Nanobody variants against 4-oxalocrotonate tautomerase from Marinomonas mediterranea

The chemical problem at this site is a mixed surface. A helix presents valine and threonine side chains that offer a shallow greasy patch, but lysines and an arginine sit among them, and a neighboring loop adds proline, asparagine and an aspartate. A binder has to cover the greasy part while finding suitable partners for the positive charges. The binder here is a nanobody, a single antibody domain that makes contact mainly through three loops, CDR1 to CDR3. Nothing below was measured in a laboratory: a structure prediction model supplied the structures, and its own scoring of the interface decided how each effect was called.

Target sequence: MPLVRIYVDQTRSDAETASLSNTLQECLVSDFNVPRDDQFHIIHKLDRTQRTINTSYAMPKGKQRSNDWILIEITGGKPRLKEMKARFYKVAATKISVALNIDPADIMFVLSHNHIEDWSFSHGDIATLPKEA
Starting nanobody sequence: QVQLQESGGGLVQAGGSLRLSCAASGSISDGDVVGWYRQAPGKQREFVAISYEGKTVYAGSVKGRFTISRDNAKNTVYLQMNSLEPEDTAVYYCNVLTEKDDYWGQGTQVTVSA

Computed backbone of the complex, before any changes:
Amino acid sequence: MPLVRIYVDQTRSDAETASLSNTLQECLVSDFNVPRDDQFHIIHKLDRTQRTINTSYAMPKGKQRSNDWILIEITGGKPRLKEMKARFYKVAATKISVALNIDPADIMFVLSHNHIEDWSFSHGDIATLPKEA
Amino acid sequence: QVQLQESGGGLVQAGGSLRLSCAASGSISDGDVVGWYRQAPGKQREFVAISYEGKTVYAGSVKGRFTISRDNAKNTVYLQMNSLEPEDTAVYYCNVLTEKDDYWGQGTQVTVSA
């Protein structure tokens, strides 16, 4: 059920963003029990005029975000346990950092959730219980 | 449960080399993420090197000087550290991320003197 928005620097290739999307989906499947076919990812390639980011906020002293900064916004249909979220952030940031050859410090997540009734996948029908693959 | 034990740390002069080893008590496969992190006094633990499915990534400060490798048959992860600088002084930690768990070693001290 997650809707994902992925924001990357405009210099990223289509192959790199596809690798990011698929790597992220594998993490959603393994850590959040998302069905494999439940992949709805929107890629935004941004130039520098389309973003204003602070390079040091909430970073360890002396560490800075770079132009490789990535934002991953996830809207889910249900709440998740803090421990599940903590593991998901670590696993996803680490695997994406390797896939894109970037410092994991540049990967930022925002996770939010609503309820299953807040979703309509098609035909104007209200969503019901998620299907299992 | 996997237990990780680092070794190979010590005192070395600037420009020198060290090789760190991390022995795992269980199997490591290419599907597991392996890595090295370090923590200097008064700082947060920072990323050094990661290896996953045949690919590697390095922190900018160590790229070209450090090499992560693994021997899955021996369940061992290595960090070759060359051209060491005083700024590399830290406790170095081995990390293994499996499908279900995140394992950390106890750390090994590396001290680089000017």

Both chains are numbered sequentially from their first residue, so the nanobody numbers do not follow an antibody scheme. In the starting design, the first baseline, Val33 in CDR1 and Ile50, Tyr52 and Val57 in CDR2 lie over the target's Thr94, Lys95, Val98 and Asn101. In CDR3, Leu97 rests against the target's Lys90, Asp102 forms a salt bridge with that same lysine, and the backbones of Thr98, Glu99 and Asp101 hydrogen-bond to the target's Arg87. The framework residues Gln44 and Phe47 reach the target's Pro60, Asp103 and Pro104.

The first variant carries two neighboring CDR3 mutations, L97Y and T98Q. In the baseline, Leu97 touches the target's Lys90 and the backbone of Thr98 hydrogen-bonds to Arg87. Predicted affinity decreases, and the baseline stays as it was. The model gives no reliable placement for Tyr97 or Gln98, so the contacts cannot explain the loss. One possibility is that the bulkier side chains fit poorly here, but the pair does not show which mutation is responsible.

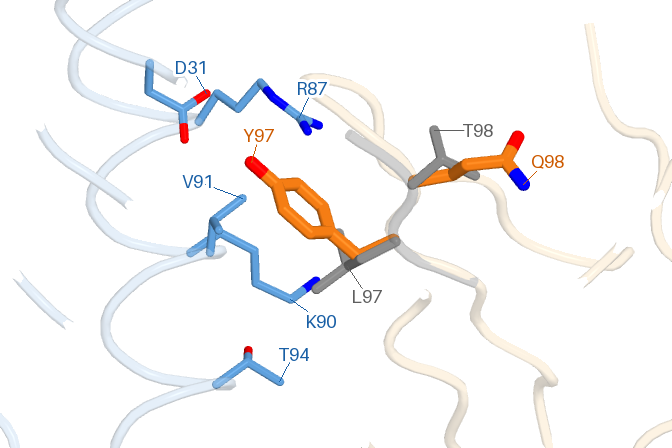
Close-up of L97Y and T98Q, with the old side chains in gray, the new ones in orange and the target's Asp31, Arg87, Lys90, Val91 and Thr94 in blue, the variant laid onto the earlier design's pose. These views use one predicted model apiece and draw its polar contacts as dashes; the text counts only contacts that most of the models share.

The next variant combines I50L in CDR2 with N95E at the start of CDR3. Ile50 lies against the target's Thr94 and Val98, while Asn95 only grazes Lys90. The pair is computed to be favorable and becomes the new baseline. Leu50 keeps both of the old contacts. Glu95 now forms a salt bridge with the target's Lys90, taking over from the binder's Asp102, and the binder's Tyr37 gains a hydrogen bond to the same lysine. An acid facing a lysine is a plausible source of the gain, though the leucine may contribute too.

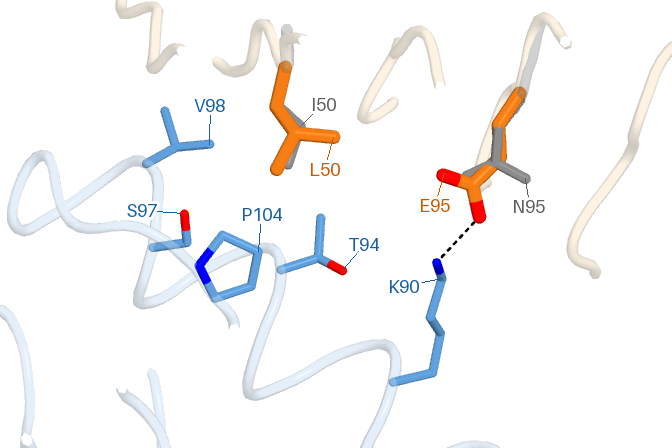
Close-up of I50L and N95E, with the target's Lys90, Thr94, Ser97, Val98 and Pro104.

E99R and D101S come next, both in CDR3 and both removing an acid near the target's Arg87. Glu99 meets that arginine through its backbone, and Asp101 has only marginal contact with it. Predicted affinity is essentially unchanged, and the mutations are not carried forward. Arg99 retains the backbone hydrogen bond, Ser101 remains marginal, and the binder's Gln44 gains a hydrogen bond to the backbone of the target's Lys61. A backbone contact can survive a change of side chain, which may be why swapping the charge matters so little.

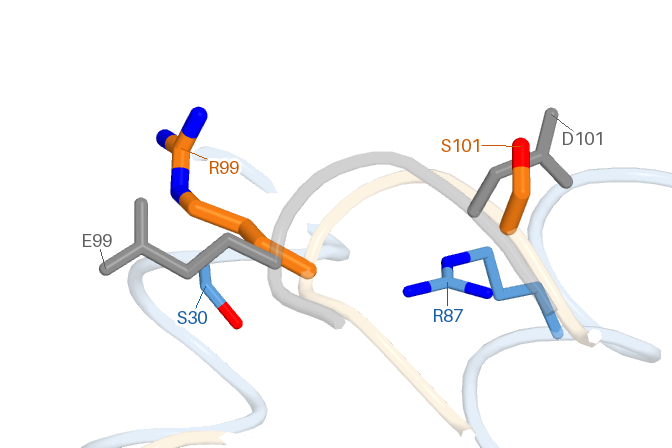
Close-up of E99R and D101S, with the target's Ser30 and Arg87.

V33Y is a single mutation in CDR1. Val33 sits against the target's Thr94 and Lys95. The change is expected to enhance affinity, and Tyr33 enters the baseline. The tyrosine keeps both contacts and adds Val98. Around it, the binder's Lys55 now also lies on Val98 and Asp102 rests on Lys90, while Tyr52 lets go of Lys95. The likely reason is size: a large aromatic side chain can cover more of this patch than a valine can.

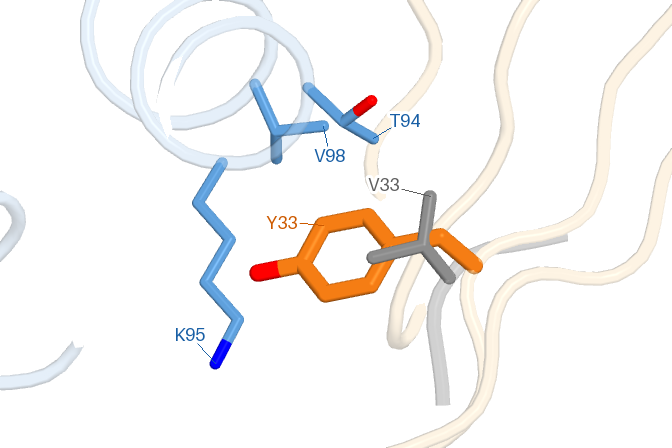
Close-up of V33Y, with the target's Thr94, Lys95 and Val98.

Another single mutation, Y52H, falls in CDR2, where Tyr52 now touches only the target's Val98. Here too predicted affinity increases, and His52 joins the baseline. The histidine covers the same valine and no other contact is seen to change, so the contacts do not explain the improvement.

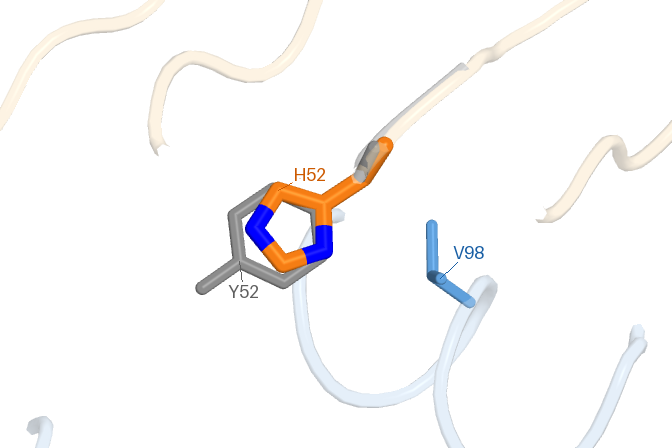
Close-up of Y52H, with the target's Val98.

A59P, at the far end of CDR2, is paired with K100R in CDR3. Ala59 lies at the margin of the target's Lys63 and Asp103, and Lys100 at the margin of Arg87. The pair is computed to be unfavorable, so the baseline is kept. Pro59 and Arg100 have the same marginal contacts as the residues they replace. Proline does restrict the backbone, which might disturb the loop, but nothing in the contacts confirms this or separates the two mutations.

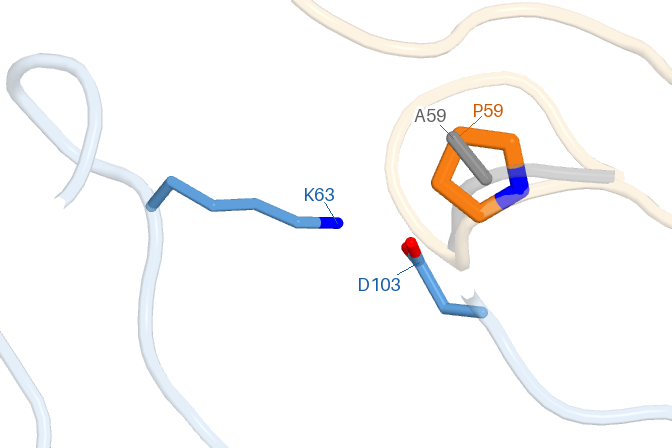
Close-up of A59P, with the target's Lys63 and Asp103.

V57I adds a single carbon to a CDR2 side chain. Val57 is in contact with the target's Val98, Asn101 and Ile102. The mutation is expected to reduce affinity and is set aside. Ile57 touches Asn101 alone, having lost both greasy partners. The space around this position is probably tight enough that even a slightly larger side chain sits differently.

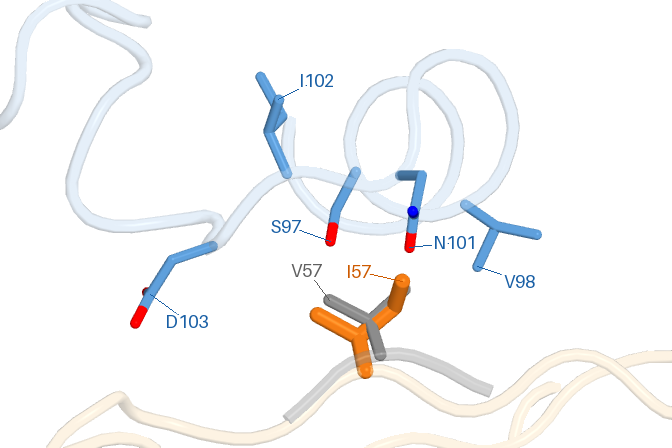
Close-up of V57I, with the target's Ser97, Val98, Asn101, Ile102 and Asp103.

L50Q and L97E replace two leucines with polar or charged residues. Leu50 covers the target's Thr94 and Val98, and Leu97, in the current baseline, covers Val91 and Thr94. Predicted affinity decreases sharply, and neither mutation is kept. The model does not place Gln50 or Glu97 reliably. Putting polar groups where greasy ones met valines is a plausible cause, although the two positions cannot be told apart.

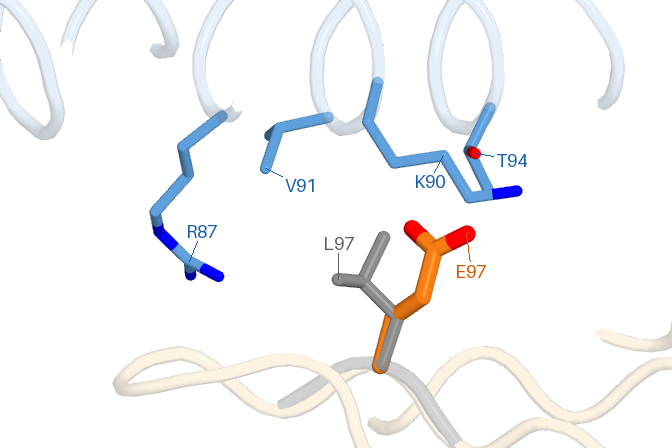
Close-up of L97E, with the target's Arg87, Lys90, Val91 and Thr94, the variant laid onto the earlier design's pose.

Positions 59 and 100 change again, this time as A59D and K100Q. As before, Ala59 has slight contact with the target's Lys63 and Asp103, and Lys100 with Arg87. The result is computed to be unfavorable, and the baseline stands. Asp59 does form a salt bridge with Lys63, but it also brings a negative charge close to the target's Asp103. Meanwhile Gln44 loses Pro60, and Val57 loses Asn101 and Ile102. The new salt bridge probably does not repay that repulsion and the lost packing; Gln100 keeps its marginal contact.

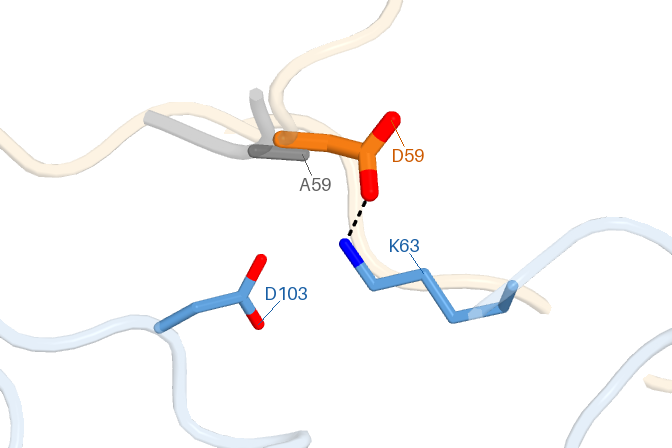
Close-up of A59D, with the target's Lys63 and Asp103.

Y33R puts a positive charge in CDR1 where Tyr33 covers the target's Thr94, Lys95 and Val98. This single mutation is expected to reduce affinity by a large margin, and Tyr33 remains. No dependable position emerges for Arg33. Repulsion from the target's Lys95, together with the loss of the aromatic ring, is the likeliest explanation.

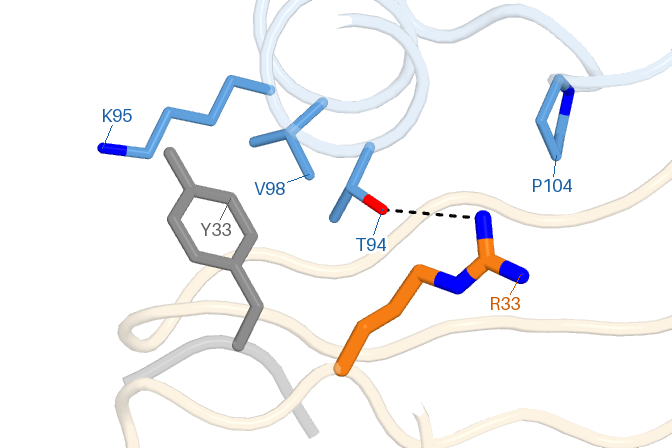
Close-up of Y33R, with the target's Thr94, Lys95, Val98 and Pro104.

At the same position, Y33H swaps one aromatic ring for a smaller, more polar one. The residue being replaced is still the tyrosine that covers Thr94, Lys95 and Val98 of the target. Predicted affinity again decreases greatly, and the baseline does not change. His33 cannot be placed with any certainty, so its contacts are unknown. The smaller ring may simply cover too little of the patch.

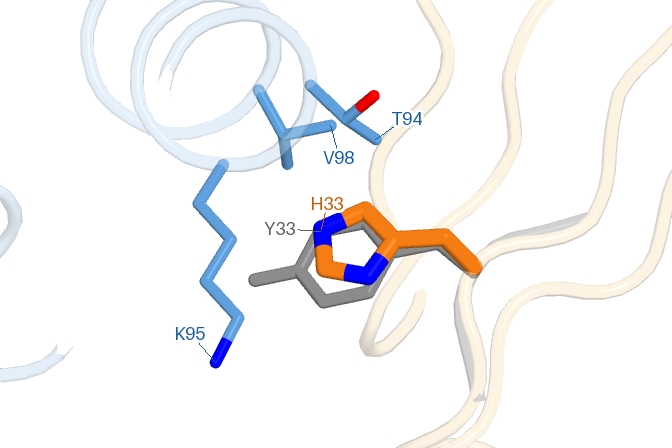
Close-up of Y33H, with the target's Thr94, Lys95 and Val98, the variant laid onto the earlier design's pose.

V57T and A59P alter CDR2 at two nearby positions. Val57 touches the target's Val98, Asn101 and Ile102, while Ala59 barely reaches Lys63 and Asp103. The combination is computed to be strongly unfavorable and is dropped. Thr57 gains a hydrogen bond to Asn101 and stays against Asn101 and Ile102, but it no longer covers Val98; Pro59 has the same slight contacts as the alanine. The hydrogen bond evidently does not offset the overall loss, to which both mutations may contribute.

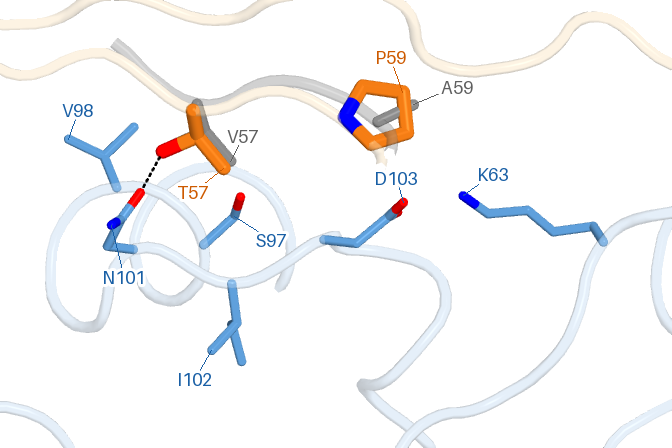
Close-up of V57T and A59P, with the target's Lys63, Ser97, Val98, Asn101, Ile102 and Asp103.

K55R and L97Y join a CDR2 change to a CDR3 change. Lys55 lies along the target's Val98, and Leu97 covers Val91 and Thr94. A large drop in affinity is predicted, and both original residues stay. Neither Arg55 nor Tyr97 is placed reliably. Since K55R preserves the charge, the bulkier Tyr97 is the easier suspect, but this pair cannot settle the matter.

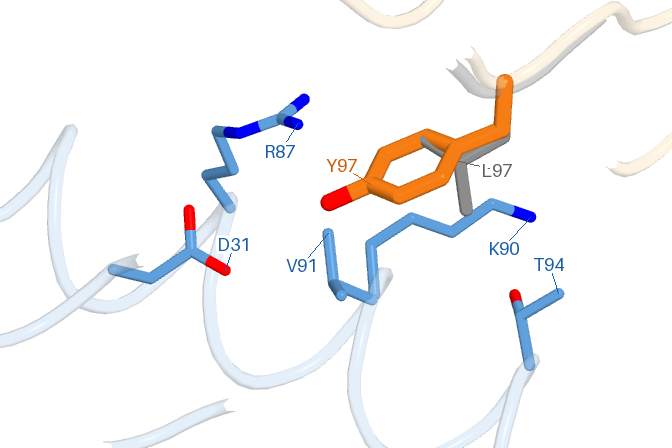
Close-up of L97Y, with the target's Asp31, Arg87, Lys90, Val91 and Thr94, the variant laid onto the earlier design's pose.

T98D places an acid in CDR3, where the backbone of Thr98 hydrogen-bonds to the target's Arg87. The mutation is expected to reduce affinity, and Thr98 is retained. Asp98 now has only slight contact with Arg87, while the backbone of the binder's Lys100 picks up a hydrogen bond to that arginine. Opposite charge alone does not seem to make up for the disturbed backbone contact.

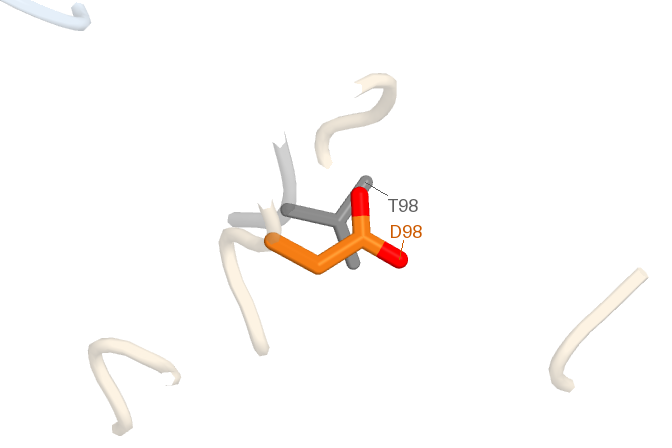
Close-up of T98D, with no target residue close enough to be drawn.

L50F and L97P change the same two leucines as an earlier variant, now to an aromatic residue and a rigid one. Leu50 still covers the target's Thr94 and Val98, and Leu97 still covers Val91 and Thr94. The pair is computed to be highly unfavorable, leaving the baseline in place. Neither new residue has a trustworthy position. Phe50 may be too bulky and Pro97 too rigid, but their effects are not separated.

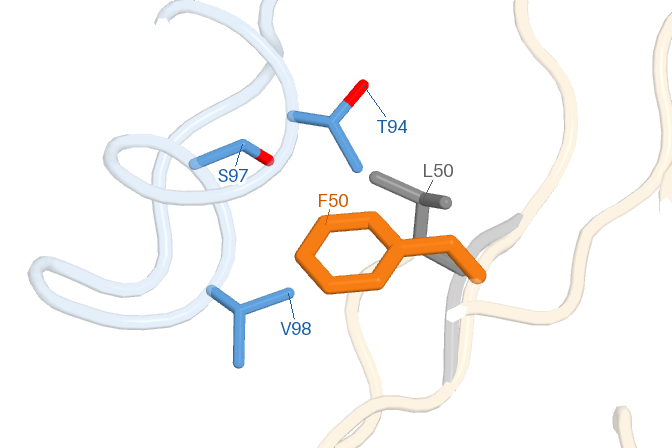
Close-up of L50F, with the target's Thr94, Ser97 and Val98, the variant laid onto the earlier design's pose.

Y33V and L50I return two positions to their starting residues. Tyr33 touches the target's Thr94, Lys95 and Val98, and Leu50 touches Thr94 and Val98. Predicted affinity falls steeply, and the baseline holds. Val33 loses Val98, and so does the binder's Lys55; Ile50 keeps both of Leu50's contacts, and His52 gains Lys95. The smaller side chain at position 33 probably leaves part of the patch uncovered, though the isoleucine may add to the loss.

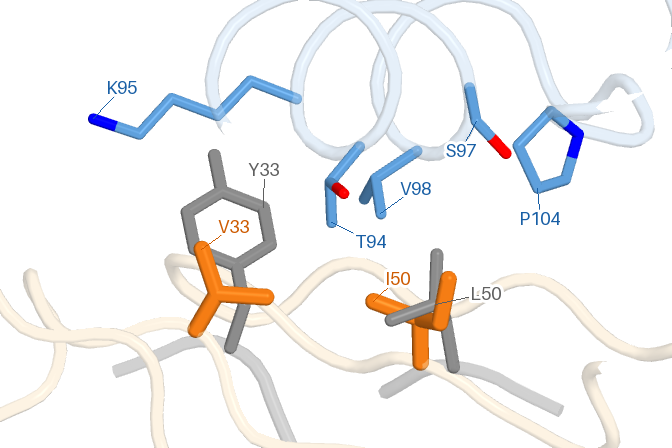
Close-up of Y33V and L50I, with the target's Thr94, Lys95, Ser97, Val98 and Pro104.

T56D and V57M sit side by side in CDR2. Thr56 only brushes the target's Asn101, while Val57 covers Val98, Asn101 and Ile102. The pair is expected to reduce affinity severely and is not adopted. The model offers no dependable placement for Asp56 or Met57. A longer side chain at 57 may not fit, in keeping with the isoleucine result, but the new acid at 56 could also be to blame.

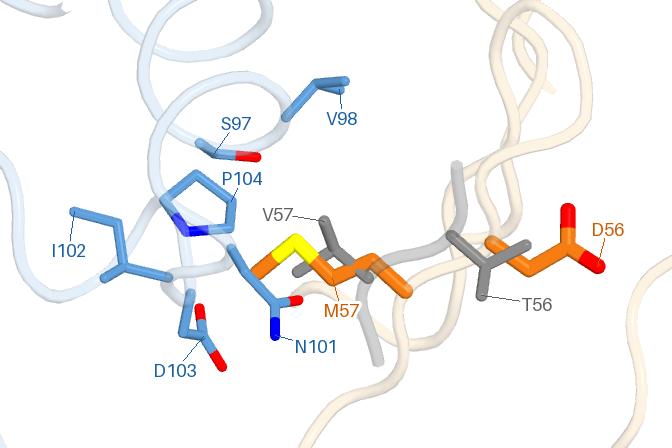
Close-up of T56D and V57M, with the target's Ser97, Val98, Asn101, Ile102, Asp103 and Pro104.

The best design is therefore the baseline reached with Y52H. It differs from the start by V33Y, I50L, Y52H and N95E, and its predicted affinity is far higher than that of the starting design. The model is only moderately confident in this interface.

Final nanobody sequence: QVQLQESGGGLVQAGGSLRLSCAASGSISDGDYVGWYRQAPGKQREFVALSHEGKTVYAGSVKGRFTISRDNAKNTVYLQMNSLEPEDTAVYYCEVLTEKDDYWGQGTQVTVSA

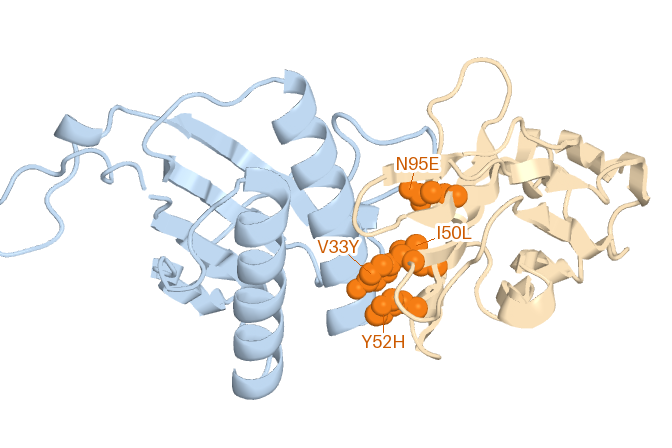
The whole final complex, with the target in pale blue, the binder in pale orange and the side chains that differ from the start as orange spheres.

Taken together, the predictions favor a binder that covers the target's Val91, Thr94 and Val98 with well-fitted greasy side chains and answers Lys90 with an acid. Position 33 has the clearest evidence: a large aromatic tyrosine is preferred to valine, and arginine or histidine there is strongly disfavored. Position 57 favors a compact valine; isoleucine alone is worse, and threonine and methionine fare badly in pairs. Leucine is the best choice seen at 50 and 97, where polar, bulkier or rigid replacements all accompany losses, but always alongside another mutation. Histidine at 52 is favored over tyrosine for reasons the contacts do not reveal.

For charge, glutamate at 95 suits Lys90, although its gain arrived together with Leu50. Acids are not helpful everywhere: aspartate at 98 is unfavorable near Arg87, and at 59 it meets Lys63 but also crowds Asp103. Arg87 is met mainly by the CDR3 backbone, so threonine is best kept at 98, while the side chains at 99 and 101 appear freer to vary. Small alanine at 59 is the safer choice, since proline and aspartate appear only in losing pairs. The things to avoid are a positive charge beside Lys95, polar groups over the valines, and extra bulk at 57.